Target, the probable S-adenosyl-L-methionine-binding protein VNG_1115H from Halobacterium salinarum: MYATPIGYADTRFETAADAPRQGVETPYAANVQVYESFRGGLVGLEPDDRVVVVWWADDADRDVLAVRDGDRGVFTTRSPARPNPVCITPCELLAVDAADGTLAIRGVDMAHGSPVLDLKPALD

Starting design, a 71-residue minibinder: QSLSRALSELLFRMENQARSKGGPADILRAYLRARRAVQASGLSRAEKDRMRDAAFEQFVENLEAYRRANQ

Predicted starting complex, target first:
Amino acid sequence: MYATPIGYADTRFETAADAPRQGVETPYAANVQVYESFRGGLVGLEPDDRVVVVWWADDADRDVLAVRDGDRGVFTTRSPARPNPVCITPCELLAVDAADGTLAIRGVDMAHGSPVLDLKPALD
Amino acid sequence: QSLSRALSELLFRMENQARSKGGPADILRAYLRARRAVQASGLSRAEKDRMRDAAFEQFVENLEAYRRANQ
């Protein structure tokens, strides 16, 4: 199985260590840049909805199965340190330029250049 | 120095005024042009961060003004 990134995150965080643990802590500005071949998927996306950014944590430790000194399994957490570091971050969607493939968002927690795998409307 | 900040503010305002008849995509494009101008500037990293934050605040204001005008 292989997931092709649809774009990347343009954030102020040079590394994962610079990013906040959760995007809601400080609502930092960022963009998602969607590659040309996927921009047709942006038709109808409106800024009055939140968007869930599904992204890959390139720098994550993939050998982690337990956290809290072994008290909990990684699948009870949202830690990016996990076998497949697929991450989800609900963001405020401020504006969309579907022709250029740019989403202006707020509330990110990923390093600049992080691959974006998918975008979903937020439910509830 | 303060000249760089003053230039960035002026650029943002002029760009948004010139594009005020456009919609949210036009407002976004003007913001992204301002972001590129900040990146290409000779400002220090701390000054660039401040200018990017200021550009974002102006962008949000411009989006809000558009929404009010189009209610």

The site is a patch of target strands with a charged loop beside it. From binder helix 2, L28 lies against target A95, V96 and D97, L32 rests on target T102, and R29 and R35 form salt bridges with target D97 and D10, respectively. From helix 3, F56, F59 and L63 cover a largely nonpolar surface made of target A29, L94, A95, A104 and R106. At the loop, binder R45 pairs with target E14, and binder D53 with target R12.

All the complexes here are computed models, so every binding outcome is a prediction rather than a measurement. Each design is made from, and compared with, the best one so far, called the parent.

## Design 1: F59I

Following F59I, predicted binding to the target is reduced. In the parent, the phenylalanine ring spans target L94, A95 and A104, while the isoleucine variant cannot be placed reliably. Isoleucine is also hydrophobic, but it is smaller and branches next to the backbone, so shape may matter here. F59 stays.

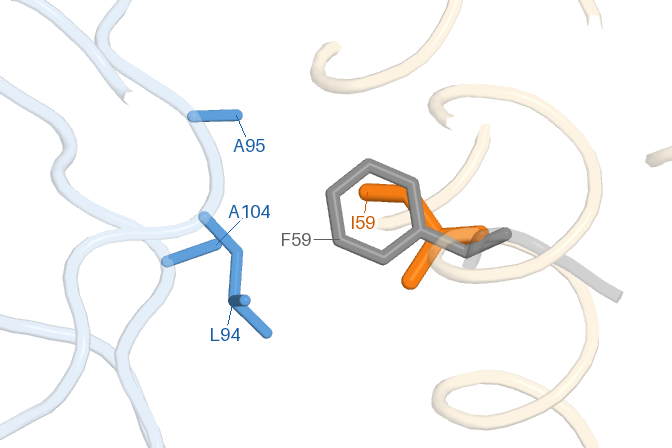
F59I beside target L94, A95 and A104, with the old side chain in gray, the new one in orange and target residues in blue. Only one of the repeated predictions is pictured each time, with dashes for its possible hydrogen bonds; the text follows the consensus of the predictions, so the two can differ.

## Design 2: P24F

Engagement of the target by the P24F variant is predicted to wane. The proline, in helix 2, only grazes target A95, and the variant has no dependable binding pose. So faint a contact does not explain the loss, though proline might help shape this end of the helix. The change is dropped.

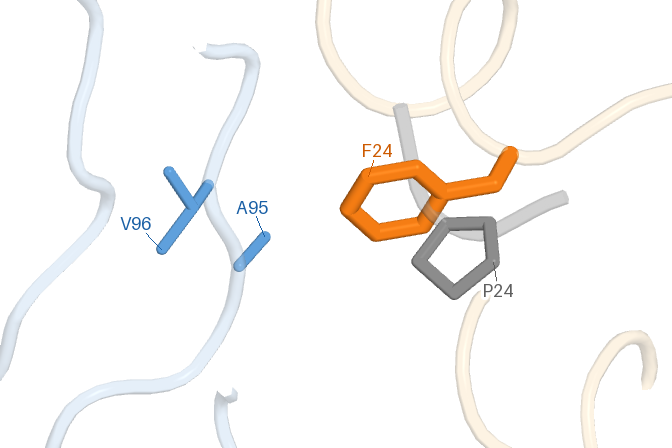
P24F with target A95 and V96.

## Design 3: L32H+R45Y

L32H+R45Y appears slightly detrimental to predicted binding. It replaces both the leucine on target T102 and the arginine paired with target E14, and where the new side chains sit is uncertain. Tyrosine cannot reproduce a salt bridge, which may contribute, but neither change is tested alone. The parent is kept.

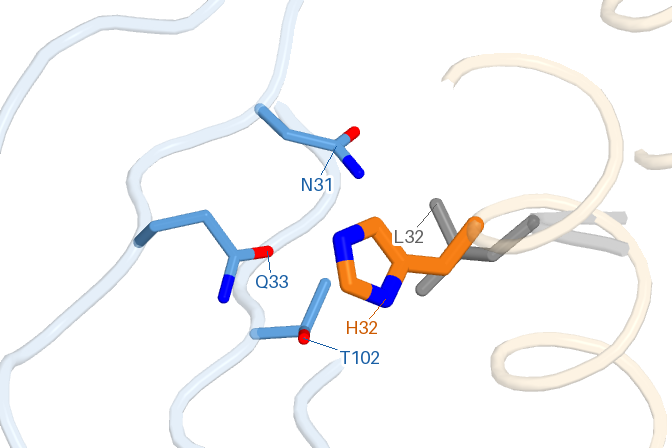
L32H with target N31, Q33 and T102.

## Design 4: L28F+F59L

As for L28F+F59L, the binder is expected to end up binding about as well as before. The pair adds a ring at binder position 28, which faces target A95, V96 and D97 in the parent, and removes one at position 59, which also touches target A95. The volumes might compensate, but without a trustworthy pose that is a guess. Neither change is retained.

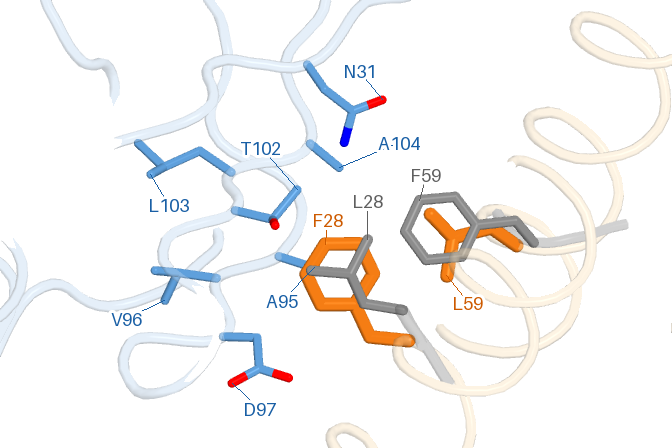
L28F+F59L with target N31, A95, V96, D97, T102, L103 and A104.

## Design 5: L32V+F56L

The computed verdict on L32V+F56L is reduced binding. Both side chains shrink: L32 touches target T102 in the parent, and F56 reaches across target A29, L94 and R106. Lost packing is a plausible cause, although the variant's placement is unresolved and the two effects cannot be separated. The starting design remains the parent.

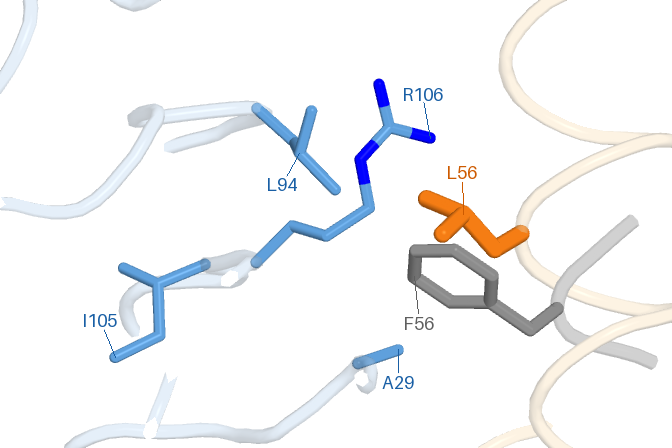
F56L with target A29, L94, I105 and R106.

## Design 6: R52Y

R52Y is predicted to be strongly favorable for binding. The arginine, in helix 3, has no lasting contact with the target, whereas the tyrosine lies against target R12. An aromatic ring offers arginine a flat surface to rest on, and the swap also removes a like charge from its neighborhood. Either could underlie the large gain.

Elsewhere, binder R35 gains hydrogen bonds to target N31 and the D10 backbone. Binder R45 loses its salt bridge with target E14 and now touches D18, while binder L28 slips off target A95 and V96. This design becomes the parent.

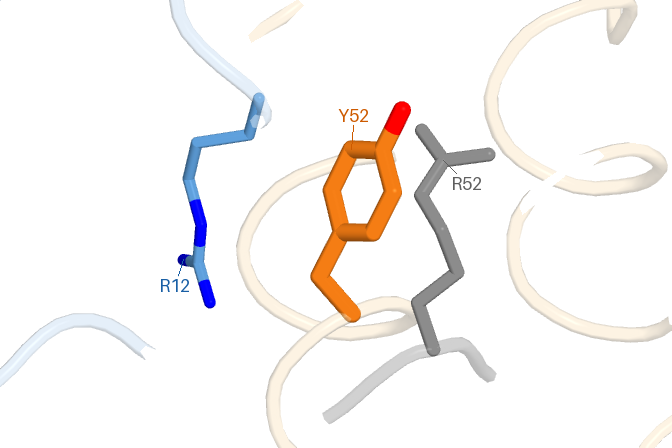
R52Y with target R12.

## Design 7: R45N

Following R45N, modeled binding is weaker. In this parent, R45 lies along target D18, forming a salt bridge and a hydrogen bond to its backbone. The short, neutral asparagine holds no contact, and binder K48 also loses its salt bridge with target E14, though binder R67 gains a hydrogen bond to the target L94 backbone. This acidic stretch seems to prefer a long, positive side chain, and R45 stays.

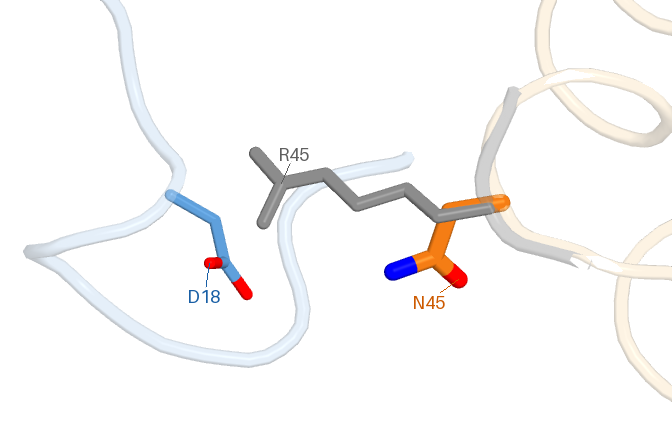
R45N with target D18.

## Design 8: R35T+Y52W

Engagement of the target by the R35T+Y52W variant is predicted to persist essentially unchanged. Threonine keeps the hydrogen bond to target N31 but gives up arginine's links to target D10. Tryptophan covers more than tyrosine, reaching target T11 and A29 as well as R12. Binder L28 returns to target A95 and V96, while binder K48 parts from target E14. Gains and losses may cancel, and the pair is not carried forward.

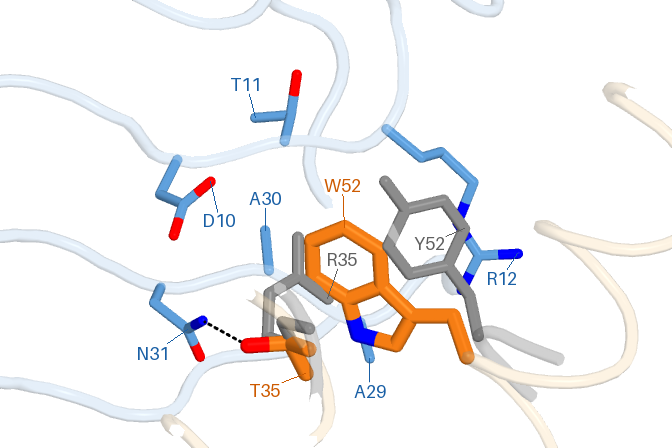
R35T+Y52W with target D10, T11, R12, A29, A30 and N31.

## Design 9: L32K

L32K appears beneficial to computed binding. Leucine simply rests on target T102. Lysine preserves that contact and adds hydrogen bonds to target Q33 and T102, plus a salt bridge with target D100. This edge of the site is polar, so it probably suits a side chain that can make hydrogen bonds there. Nearby, binder L28 regains target A95 and V96, and binder R35 trades its bond to target N31 for contact with A30. L32K joins R52Y in the parent.

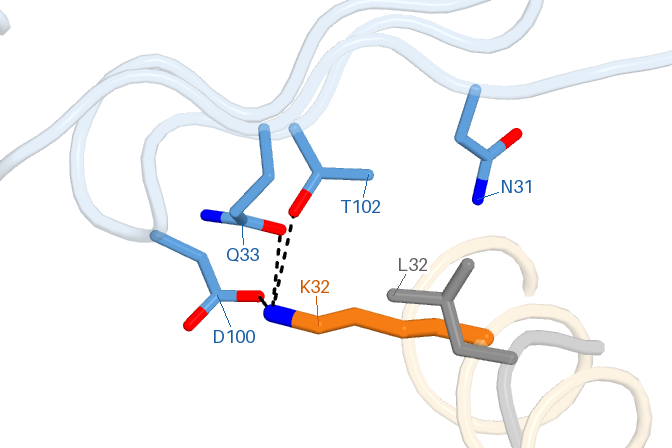
L32K with target N31, Q33, D100 and T102.

## Design 10: A25V+R67K

With A25V+R67K, the binder ends up with about the same predicted affinity. Valine sits against target D97, which alanine only brushes, and lysine finds a salt bridge with target D48 where arginine has no regular partner. Binder F59 also picks up target L94 and A95. The extra contacts bring no clear advantage, so the parent stands.

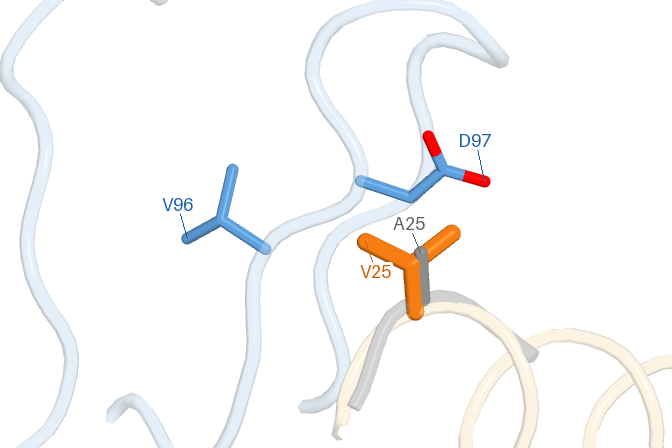
A25V with target V96 and D97.

## Design 11: R45K

The verdict on R45K is unchanged predicted binding. R45 has no settled contact in this parent's model, and lysine only skims target D18. Keeping a flexible positive charge near the acidic residues may matter more than any particular pairing. The change is not adopted.

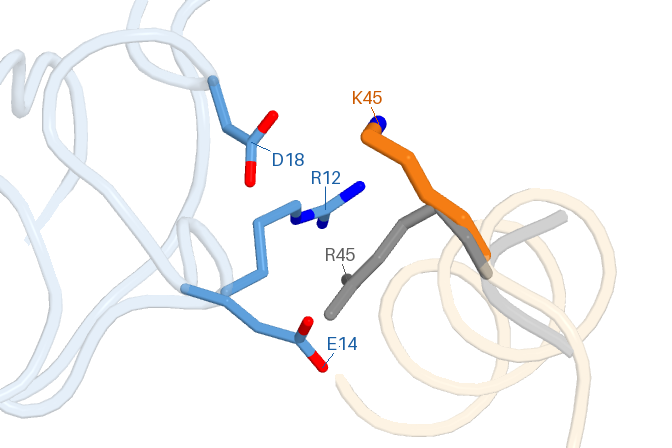
R45K with target R12, E14 and D18.

## Design 12: Y31F

Y31F is neutral for modeled binding. The tyrosine, in helix 2, makes only glancing contact with target A29, N31 and A104. Without its hydroxyl, the ring settles against target A104, as does binder L28. The hydroxyl seems dispensable, but removing it earns nothing, and Y31 stays.

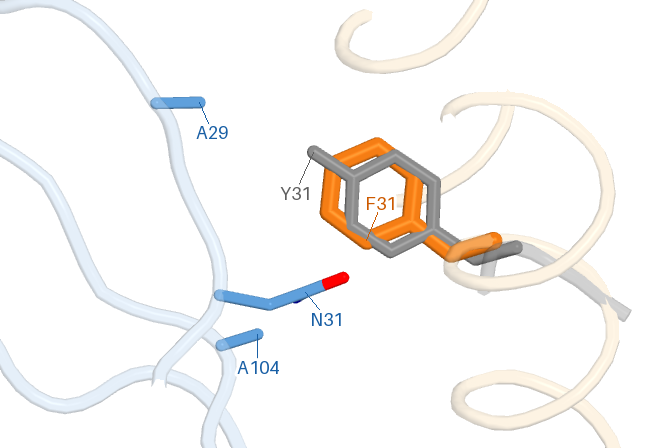
Y31F with target A29, N31 and A104.

## Design 13: E15R+R67K

Following E15R+R67K, predicted binding is enhanced. Neither binder position 15, in helix 1, nor position 67, in helix 3, holds a target contact before or after, so contacts do not explain the gain. E15R makes the binder more positive, which could suit an acidic target, or the changes could act on the binder's own fold. R67K was part of a neutral pair in design 10, but that does not isolate E15R. Both changes enter the parent.

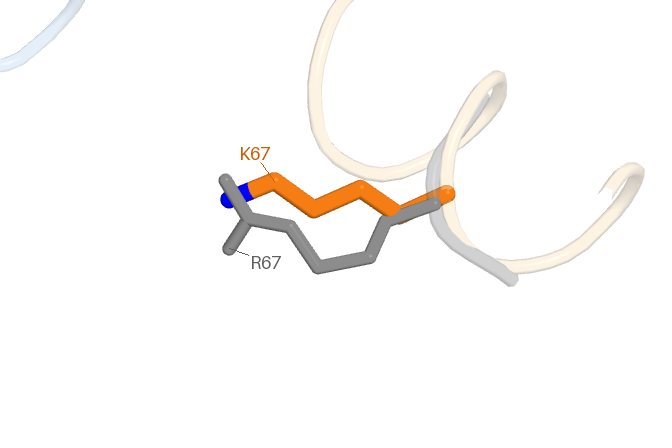
R67K, with no target residue near enough to be drawn.

## Design 14: R45K on the new parent

Predicted engagement of the target by this R45K variant holds steady. Here arginine lies against target E14, forms a salt bridge with it and hydrogen bonds to the target R12 backbone. Lysine rests on target D18 instead. That again suggests a long, positive side chain has several workable positions in this region. The parent keeps R45.

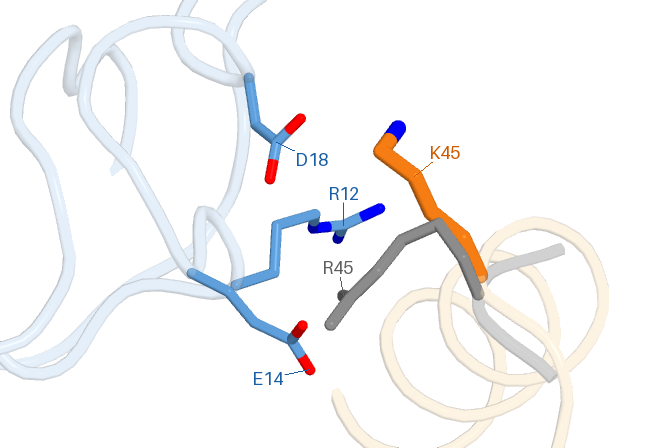
R45K with target R12, E14 and D18.

## Design 15: A25R

A25R appears inconsequential for predicted binding. Arginine turns alanine's light touch on target D97 into close contact and a salt bridge, while binder R45 loses its hydrogen bond to the target R12 backbone. Target D97 already pairs with binder R29, so another positive partner may add little. A25 is retained.

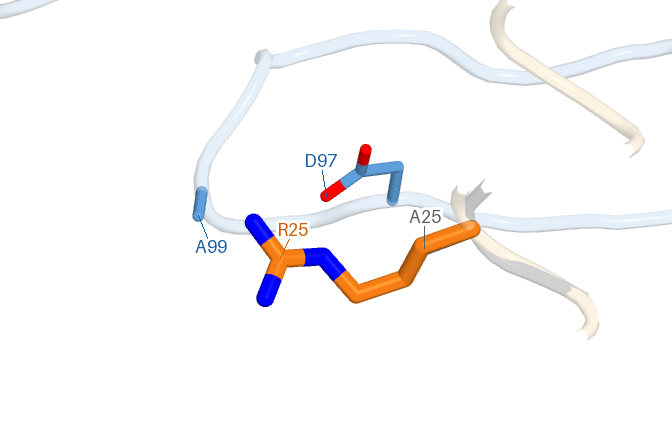
A25R with target D97 and A99.

## Design 16: Q39E

As for Q39E, the binder is expected to bind about as well as before. The glutamine, in helix 2, lies against target H112 and hydrogen bonds to it, whereas glutamate hardly reaches it. Binder L28 loses target A95 and V96, and binder R29 loses its salt bridge with target D97, while the binder D49 backbone gains a hydrogen bond to target R12. The contacts do not show why these losses cost so little. Q39 stays.

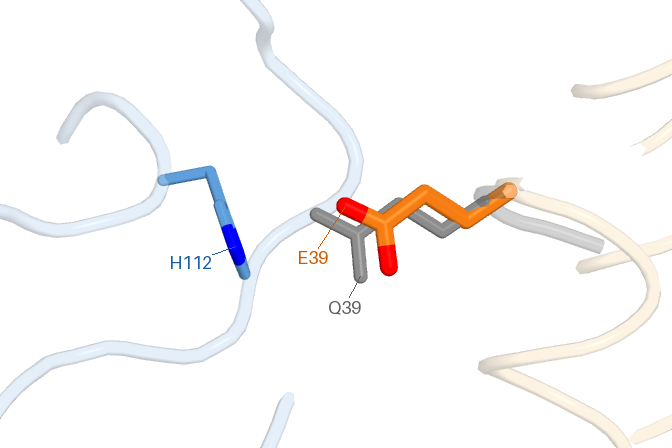
Q39E with target H112.

## Design 17: A25N

The modeled verdict on A25N is unchanged binding. Asparagine makes fuller contact with target D97 than alanine does, and binder R45 again loses its bond to the target R12 backbone. Together with the valine and arginine results, this suggests that position 25 is a tolerant spot on the rim. The parent is unchanged.

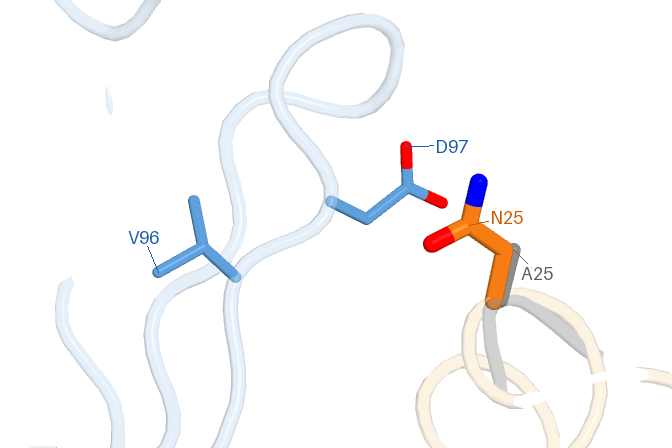
A25N with target V96 and D97.

## Design 18: K32S

K32S is predicted to be neutral for binding. Serine gives up lysine's hydrogen bond to target Q33 and its salt bridge with target D100, but bonds to target N31, while binder R29 takes over the pairing with D100. The earlier gain over leucine may therefore owe more to a well-placed polar group than to charge at this position. K32 stays.

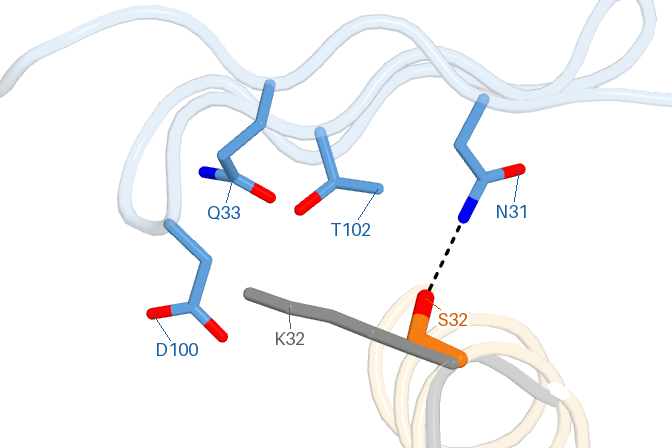
K32S with target N31, Q33, D100 and T102.

## What this target wants from a binder

The best overall is design 13, which carries E15R+L32K+R52Y+R67K: QSLSRALSELLFRMRNQARSKGGPADILRAYKRARRAVQASGLSRAEKDRMYDAAFEQFVENLEAYKRANQ

It is predicted to bind far better than the starting design, and its interface is modeled with confidence.

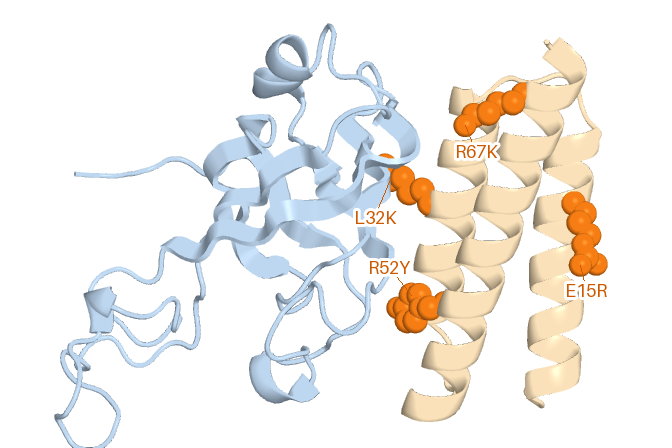
The whole final complex, with the target in pale blue, the binder in pale orange and side chains that differ from the start as orange spheres.

The predictions favor a hydrophobic center on the target strands, with binder L28 on target A95, V96, D97 and T102, binder F56 on target A29, L94 and R106, and binder F59 on target A104. They also favor an aromatic ring at binder position 52 against target R12, where tyrosine gives the largest gain, and a hydrogen-bonding side chain at position 32, where lysine and serine do about equally well.

Around that center, the favored design matches charges. Binder R29, K32 and R35 meet target D97, D100 and D10, binder R45 and K48 meet target E14, and binder D49 and D53 meet target R12. Position 45 does best with arginine or lysine. The E15R+R67K pair also helps, without a direct contact to explain it.

The predictions argue against arginine at binder position 52, asparagine at 45, isoleucine at 59, phenylalanine at 24, and shrinking 32 and 56 together, with a milder penalty for L32H+R45Y. The changes tried at 25, 31 and 39 make little difference, even when they add contacts, so a new contact in a model is not in itself a sign of better predicted binding.